Target, a sequence from the gammaproteobacterial ribosomal large subunit pseudouridine synthase D: MAQQVQLTATVAETQLGQRLDQALAELFPDYSRSRIKEWILEDRVQVNGKTINKPKEKVLGGETVAIDAQIEEDARWEPQDIRWISSMKTPIFW

Starting binder, a 113-residue nanobody: DVQLQASGGGSVQAGGSLRLSCVASQNIDDLDFMGWYRQVPGSQRERVALISDTQTLYAGSVEGRFTISRDNAKNSIYLQMNNLKPEDSAVYYCRAWDGNDYWGQGTQVTVSS

Structure prediction before any mutation:
């Protein structure tokens, strides 16, 4: 069962010139940049009410952003920080 | 290196209008954004309006009264300023950004009550 994700925030003036995917990842730290990039490409992201589907789009600072998306419930396989590969028996250095 | 030339300032009475122009020395299609800032002596520059390929943004104090626009063929941006108020008096600066920051010389706007 997919979970609904509805997020809103205002881009900070200090984020001026950042890529949209980077800026959103900073605004919504519970989600990876890769996940956010997927949502942008899937037309799930609006900037001041306009759908923007280019992850490299530069933000200006001050615009309102909204994400209306879904994620699968098994989020524990999502990339986090470090993950050892259990079949290898040795820690993977990250 | 991008050079910016701002013009169009002047003196008007409150309620009046002015149009600022900023001409870039290079193709503005290659810039991520351009915009207008203003500064009153003794204060920091404040954002007035920004424009990119997809967005325009305004300071709350000017929204509905000012309109930023872009003419790529003339490598220019403009600021149409309507219903001017004395608090709009400042030196107005053009800004451009492509990863490096570029500023024009200012143009004085003076609004008398």
């Amino acid at each position: 069962m997919a979970q609904q994700v509805q997020l809103t925030a205002t881009v900070a003036e200090t984020q001026l010139g950042q890529r949209l995917d980077q800026a959103l990842a900073e605004l919504f730290p519970d989600y990876s940049r890769s996940r956010i990039k997927e949502w942008i490409l899937e037309d799930r992201v609006q900037v001041n009410g306009k759908t923007i589907n280019k992850p490299k789009e530069k933000v200006l600072g001050g615009e309102t952003v909204a994400i209306d998306a879904q994620i699968e419930e098994d989020a524990r396989w999502e990339p986090q920080d470090i993950r050892w590969i259990s079949s290898m028996k040795t820690p993977i250095f990250w | 290196d991008v050079q910016l030339q701002a013009s169009g300032g002047g003196s008007v009475q409150a309620g009046g209008s002015l149009r600022l122009s900023c001409v870039a020395s290079q193709n503005i299609d290659d810039l991520d954004f351009m915009g207008w800032y203003r500064q009153v002596p003794g204060s920091q520059r404040e954002r007035v309006a920004l424009i990119s390929d997809t967005q325009t943004l305004y300071a709350g104090s000017v929204e509905g009264r000012f309109t930023i626009s872009r003419d790529n063929a003339k490598n220019s941006i403009y600021l149409q300023m309507n219903n001017l108020k004395p608090e709009d008096s400042a030196v107005y600066y053009c800004r451009a950004w492509d990863g490096n920051d570029y500023w024009g010389q200012g143009t004085q706007v003076t609004v008398s009550s």

The site on the target was mostly loop: Leu16 and Gly17, then Asn48, Lys50, Ile52, Lys54, Glu57, Lys58, Leu60 and Gly61, with Glu13 contributed by a helix and Val47 by a strand. Numbering runs sequentially along each chain and follows no antibody scheme. Every structure and outcome here was computed, and nothing was measured.

In the starting model, the binder's Phe33 in CDR1 and Leu50, Ser52 and Leu57 in CDR2 gathered around target Leu60. Binder Asp32 formed a salt bridge with target Lys58, while binder Thr54 and Gln55 hydrogen-bonded to target Glu57 and Asn48, respectively. From the framework, Arg47 reached the target backbone at Leu60 and Gly61. Each round changed the binder and was judged against the parent, the best design up to that point.

## Round 1: Phe33Trp/Ser52Gly

Relative to the parent, Phe33Trp/Ser52Gly made the predicted interaction much weaker. Phe33 had rested against target Leu16 and Leu60, and Ser52 against Leu60, but the variant could not be placed reliably on the target. The larger indole may not have fitted, although this round could not separate the changes.

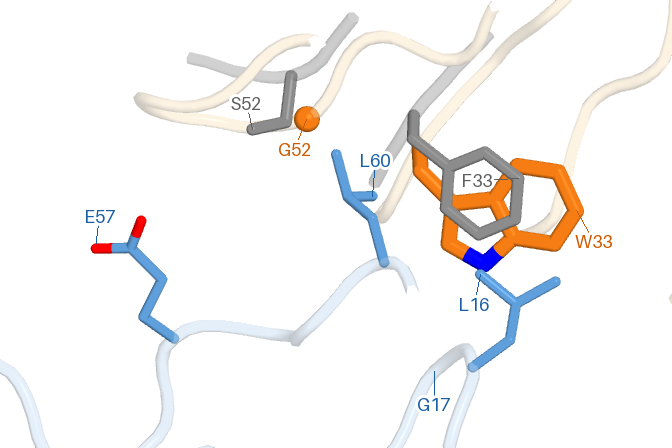
Phe33Trp/Ser52Gly near target Leu16, Gly17, Glu57 and Leu60, with old side chains in gray, new ones in orange and target residues in blue. Dashes in these pictures mark polar contacts in a single prediction; the discussion ignores those that don't recur across predictions.

## Round 2: Asp32Glu

In terms of predicted binding, Asp32Glu was a step backward. The aspartate had both packed and paired with target Lys58, whereas glutamate only grazed it. Binder Thr54 also left target Ile52, and binder Gln55 lost its hydrogen bond to the backbone of target Val47. Since the charge was unchanged, the extra methylene was probably a poor fit.

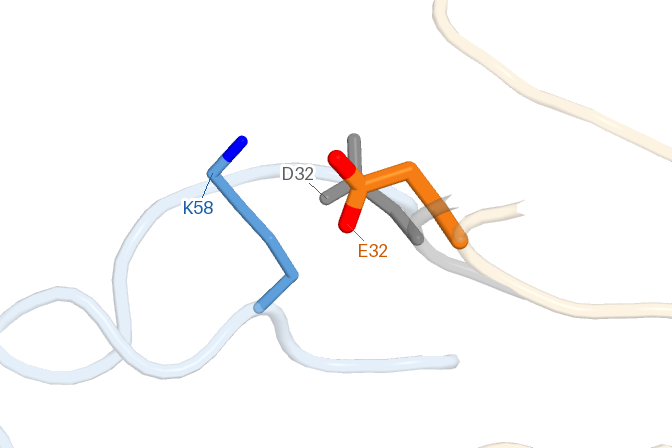
Asp32Glu beside target Lys58.

## Round 3: Leu57Ser

Computed affinity following Leu57Ser turned out higher, and this variant became the parent. The CDR2 leucine had lain against target Leu60 and Glu63. Serine kept the Leu60 contact and added a hydrogen bond to the backbone of target Gly61, while binder Leu50 gained contact with target Leu16. A small polar side chain apparently suited this exposed backbone better and may have let the neighboring residues settle closer.

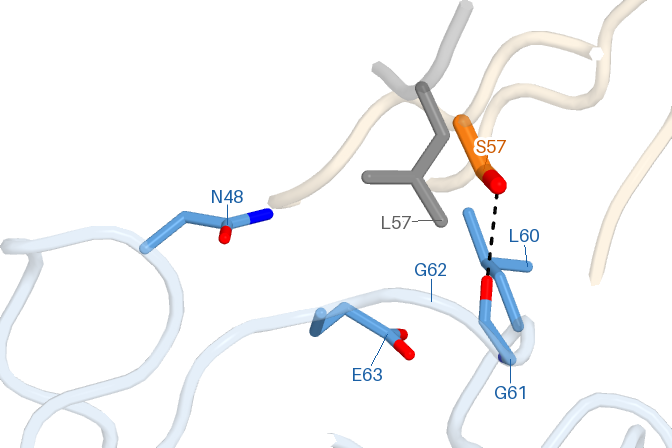
Leu57Ser with target Asn48, Leu60, Gly61, Gly62 and Glu63.

## Round 4: Gln55Met

The Gln55Met variant was expected to bind less tightly than the parent and was dropped. Glutamine had hydrogen-bonded to target Asn48 and the Val47 backbone. Methionine gave up those bonds and packed against target Val47, Val59, Leu60 and Glu63. Elsewhere, packing was lost between binder Asp32 and target Lys58, binder Thr54 and target Ile52, and binder Trp97 in CDR3 and target Gly17. In this parent, the new nonpolar contact seemed not to repay those losses.

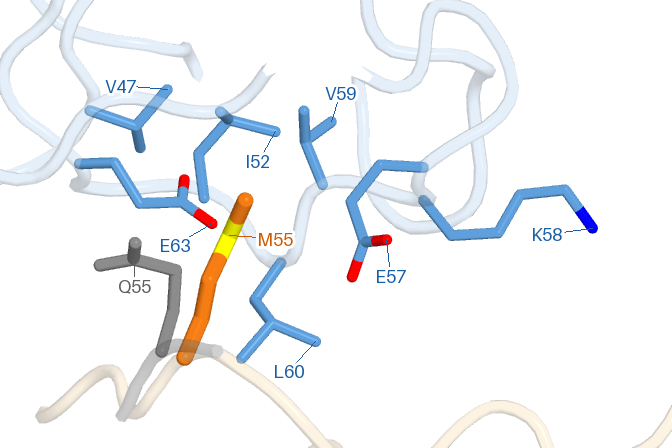
Gln55Met among target Val47, Ile52, Glu57, Lys58, Val59, Leu60 and Glu63.

## Round 5: Ser52Gly/Asp53Glu

Ser52Gly/Asp53Glu strengthened the modelled interaction, and both changes were carried forward alongside Ser57. Asp53 had made no lasting contact, but the longer glutamate reached target Lys54 and formed a salt bridge, despite also lying against the like-charged target Glu57. Gly52 largely withdrew from target Leu60, and binder Thr54 gained a backbone hydrogen bond to target Glu57.

The added reach and a more pliable CDR2 could both have helped, and neither change was tested alone. Glycine's acceptance here did cast suspicion on the tryptophan in round 1.

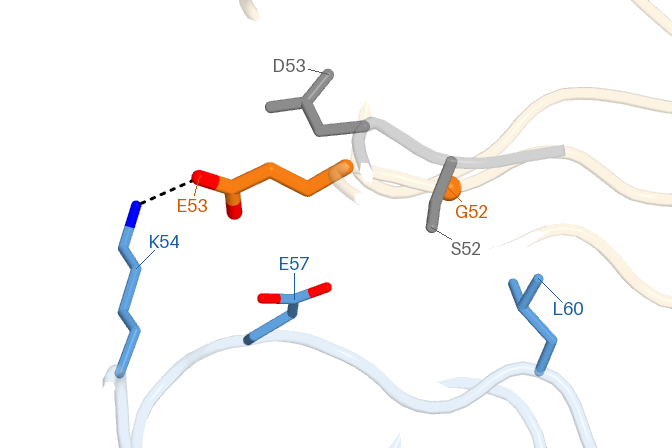
Ser52Gly/Asp53Glu with target Lys54, Glu57 and Leu60.

## Round 6: Thr54Ser

For predicted binding, Thr54Ser was neither a gain nor a loss, so the parent stayed. Serine preserved the side-chain and backbone hydrogen bonds to target Glu57 but lost threonine's packing against that residue and target Ile52. This suggested that the hydroxyl mattered more than the methyl.

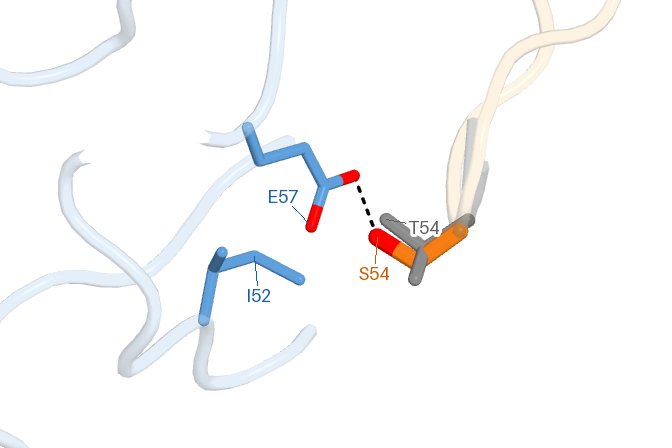
Thr54Ser beside target Ile52 and Glu57.

## Round 7: Thr54Ser/Gln55Met

Computed affinity after Thr54Ser/Gln55Met was essentially unchanged, and the pair was not kept. Ser54 behaved as before. Met55 lost the side-chain bond to target Asn48 but spread across target Leu20, Val47, Ile52, Glu57, Val59 and Leu60, with a backbone hydrogen bond to Glu57. Binder Thr56 picked up a backbone bond to target Asn48.

That compensation may explain why methionine was tolerated here and not in round 4, though both the parent and the neighboring residue differed.

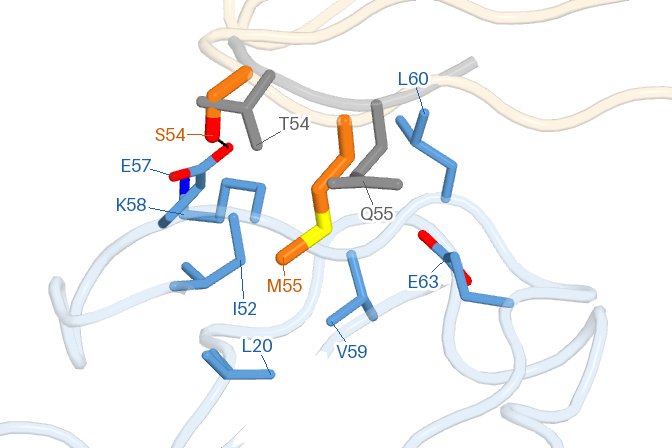
Thr54Ser/Gln55Met among target Leu20, Ile52, Glu57, Lys58, Val59, Leu60 and Glu63.

## Round 8: Ile51Trp

The Ile51Trp variant was predicted to bind far less tightly than the parent. Isoleucine had only brushed target Leu60, and tryptophan made no consistent contact, so the interface offered little explanation. This position usually points into a nanobody's core, where a bulky ring could disturb the base of CDR2.

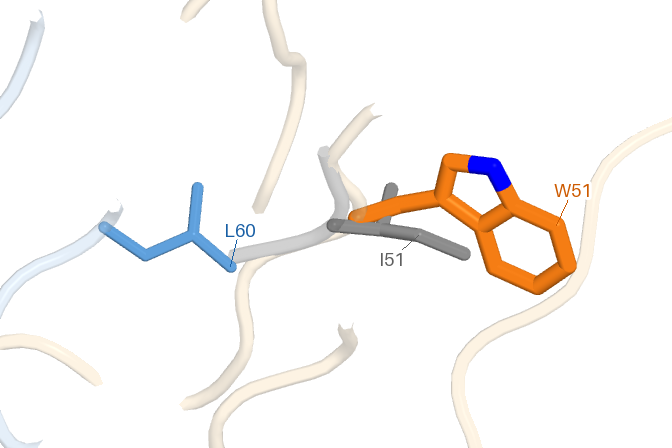
Ile51Trp near target Leu60.

## Round 9: Thr54Ile

Compared with the parent, Thr54Ile weakened the predicted interaction sharply. Isoleucine packed against target Lys50, Ile52 and Glu57 and kept the backbone hydrogen bond, but it had no hydroxyl to offer Glu57. Binder Glu53 also lost its packing on that residue. Taken with the serine result, this implied that extra hydrophobic surface could not replace the side-chain hydrogen bond.

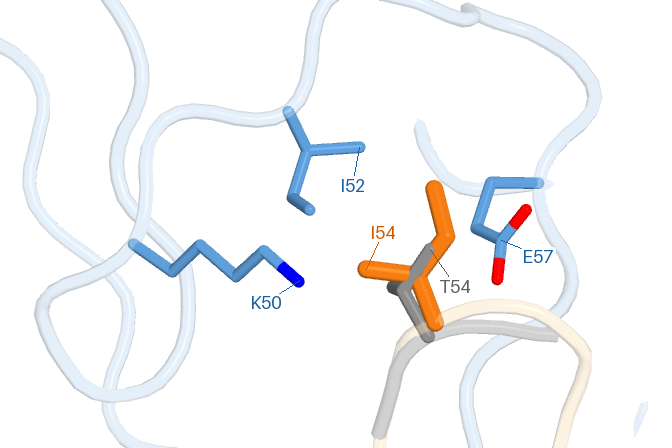
Thr54Ile with target Lys50, Ile52 and Glu57.

## Round 10: Ile51Ala/Gln55Arg

In modelled binding, Ile51Ala/Gln55Arg was a large step backward. In the parent, Ile51 lay at the margin of target Leu60, and Gln55 touched target Val47 and bonded to Asn48. The variant gave no trustworthy complex to compare. Alanine may have left a cavity beneath CDR2, or arginine may have fitted badly on a partly hydrophobic surface.

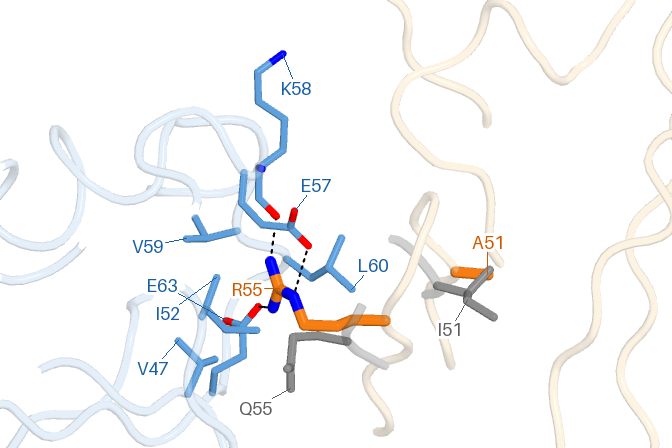
Ile51Ala/Gln55Arg with target Val47, Ile52, Glu57, Lys58, Val59, Leu60 and Glu63.

## Round 11: Asp32Asn

Predicted affinity following Asp32Asn came out about the same, and aspartate was retained. Asparagine could not form the salt bridge with target Lys58 but still packed against it. Since glutamate had kept the charge and fared worse, size and shape appeared to count for more than charge here.

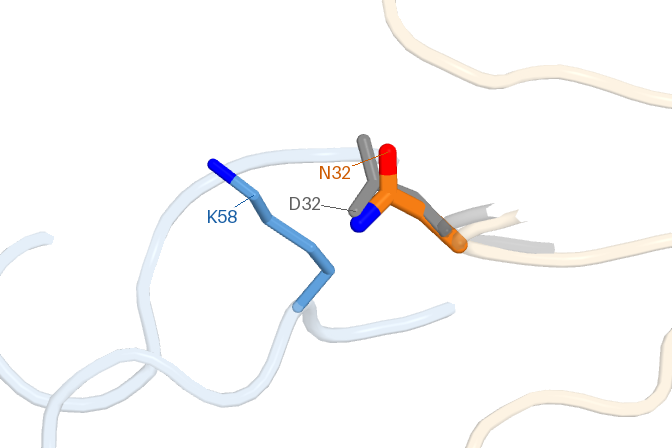
Asp32Asn beside target Lys58.

## Round 12: Thr54Lys

The Thr54Lys variant was expected to bind much less tightly than the parent. Lysine might seem a natural partner for target Glu57, but it merely packed there and formed no salt bridge. The hydrogen bonds to Glu57 and the contact with target Ile52 disappeared, as did binder Glu53's packing on Glu57. The position seemed to need a hydroxyl held close to the backbone, which a long flexible amine could not mimic.

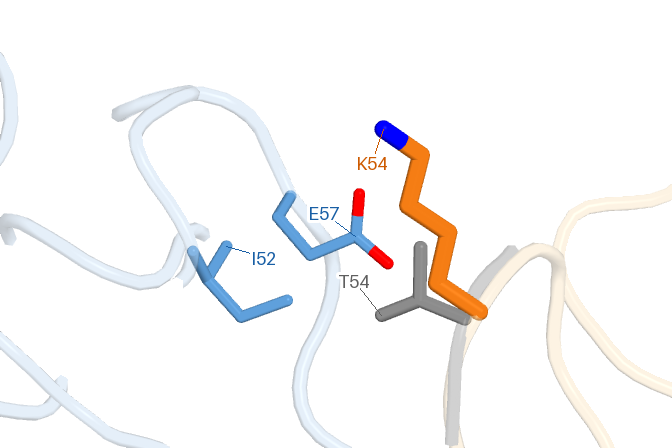
Thr54Lys with target Ile52 and Glu57.

## Round 13: Asp32Ser/Phe33Pro

Relative to the parent, Asp32Ser/Phe33Pro made the computed interaction weaker. Ser32 lost the salt bridge and scarcely reached target Lys58. Pro33 still touched target Leu16 and Leu60 and added Lys58, and binder Gln55 gained contact with target Leu60, but binder Ser57 lost its bond to the target Gly61 backbone. The smaller CDR1 side chains may have shifted the binder's seating, though the cost could not be assigned to either.

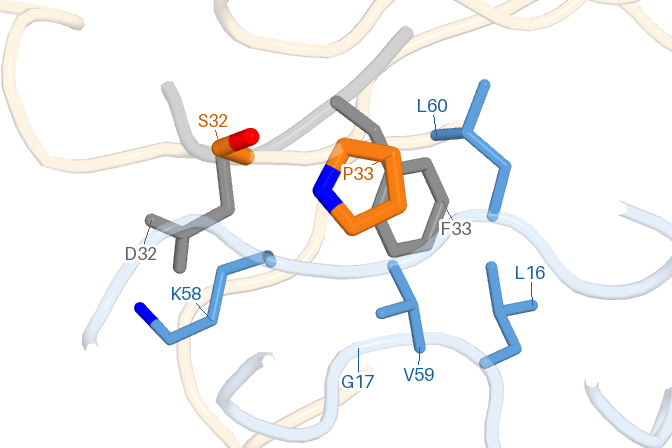
Asp32Ser/Phe33Pro with target Leu16, Gly17, Lys58, Val59 and Leu60.

## Round 14: Leu50Val

For predicted binding, Leu50Val was a major setback. Leucine had spanned target Leu16 and Leu60, whereas valine reached only Leu60, and binder Glu53 lost its packing on target Glu57. The shorter side chain probably left the hydrophobic center of the interface underfilled.

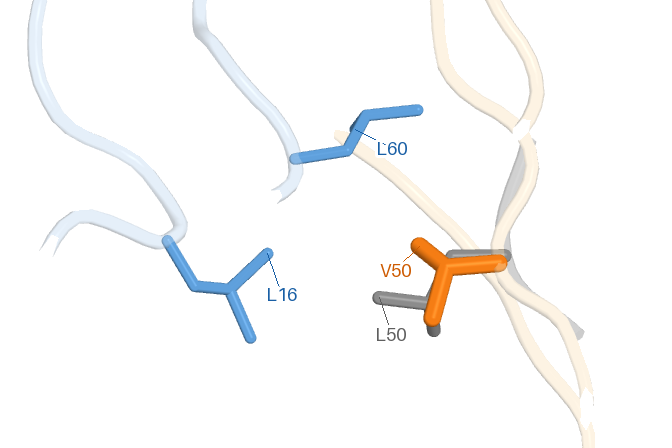
Leu50Val facing target Leu16 and Leu60.

## Round 15: Phe33Lys

Computed affinity after Phe33Lys turned out far lower. Phenylalanine had covered target Leu16 and Leu60, and with lysine no dependable binding mode emerged. Placing a charge against those leucines, close to target Lys58, was presumably unfavorable. This was the only round to change position 33 alone.

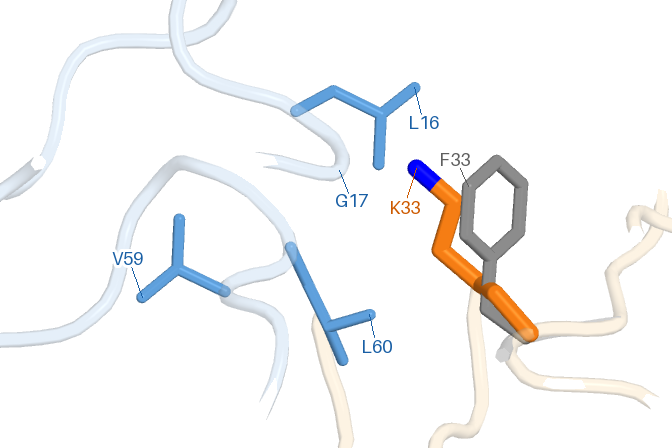
Phe33Lys, with the variant laid onto the parent's pose, near target Leu16, Gly17, Val59 and Leu60.

## Round 16: Leu50Ile/Glu53Tyr

The Leu50Ile/Glu53Tyr variant was predicted to bind less tightly than the parent. Ile50 kept contact with both target leucines, although binder Phe33 lost its hold on Leu60. Tyr53 lay against target Glu57 but gave up the packing and salt bridge with target Lys54. Losing that ion pair was a plausible cause, but isoleucine's different branching could also have displaced the phenylalanine.

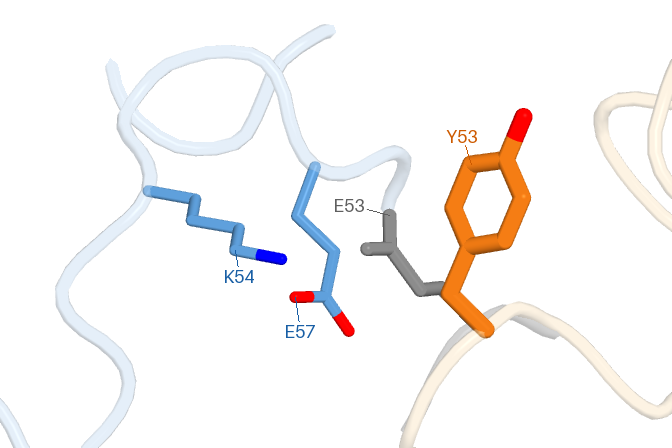
The Glu53Tyr change of the pair, beside target Lys54 and Glu57.

## The resulting design

The best design overall came from round 5 and carried Ser52Gly/Asp53Glu/Leu57Ser: DVQLQASGGGSVQAGGSLRLSCVASQNIDDLDFMGWYRQVPGSQRERVALIGETQTSYAGSVEGRFTISRDNAKNSIYLQMNNLKPEDSAVYYCRAWDGNDYWGQGTQVTVSS

It was predicted to bind far better than the starting nanobody, with moderate confidence in the modelled interface. All the retained changes lay in CDR2. Binder Trp97 touched target Gly17, and framework Arg47 was no longer among the main contacts.

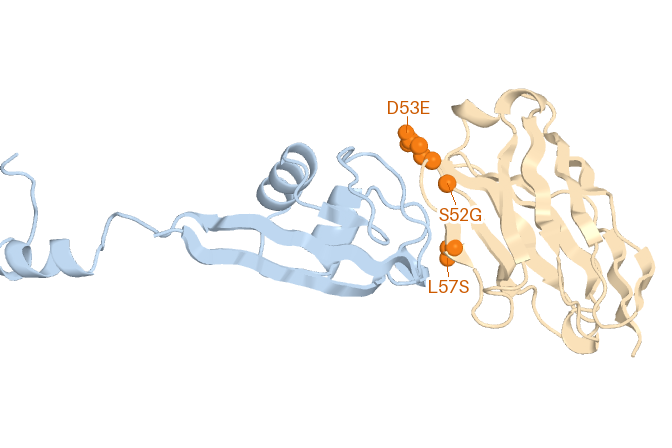
The whole final complex, with the target in pale blue, the binder in pale orange and the side chains that differ from the start as orange spheres.

## What this target wants

The predictions favored hydrophobic cover for target Leu16 and Leu60, supplied by binder Phe33 and Leu50. Around that center they favored well-matched polar side chains on the binder: a short hydroxyl at 54, threonine or serine, for target Glu57; serine at 57 for the target Gly61 backbone; and aspartate or asparagine at 32 against target Lys58. Glutamate at 53, reaching target Lys54, was favored together with glycine at 52. Glutamine at 55, bonded to target Asn48, was the safer choice, as methionine broke even only in one setting.

The predictions argued against a positive charge at binder position 33, a shorter side chain at 50, a longer acid at 32 and replacing the hydroxyl at 54 with a hydrophobic or basic group. Ile51 also looked best left alone, despite hardly meeting the target.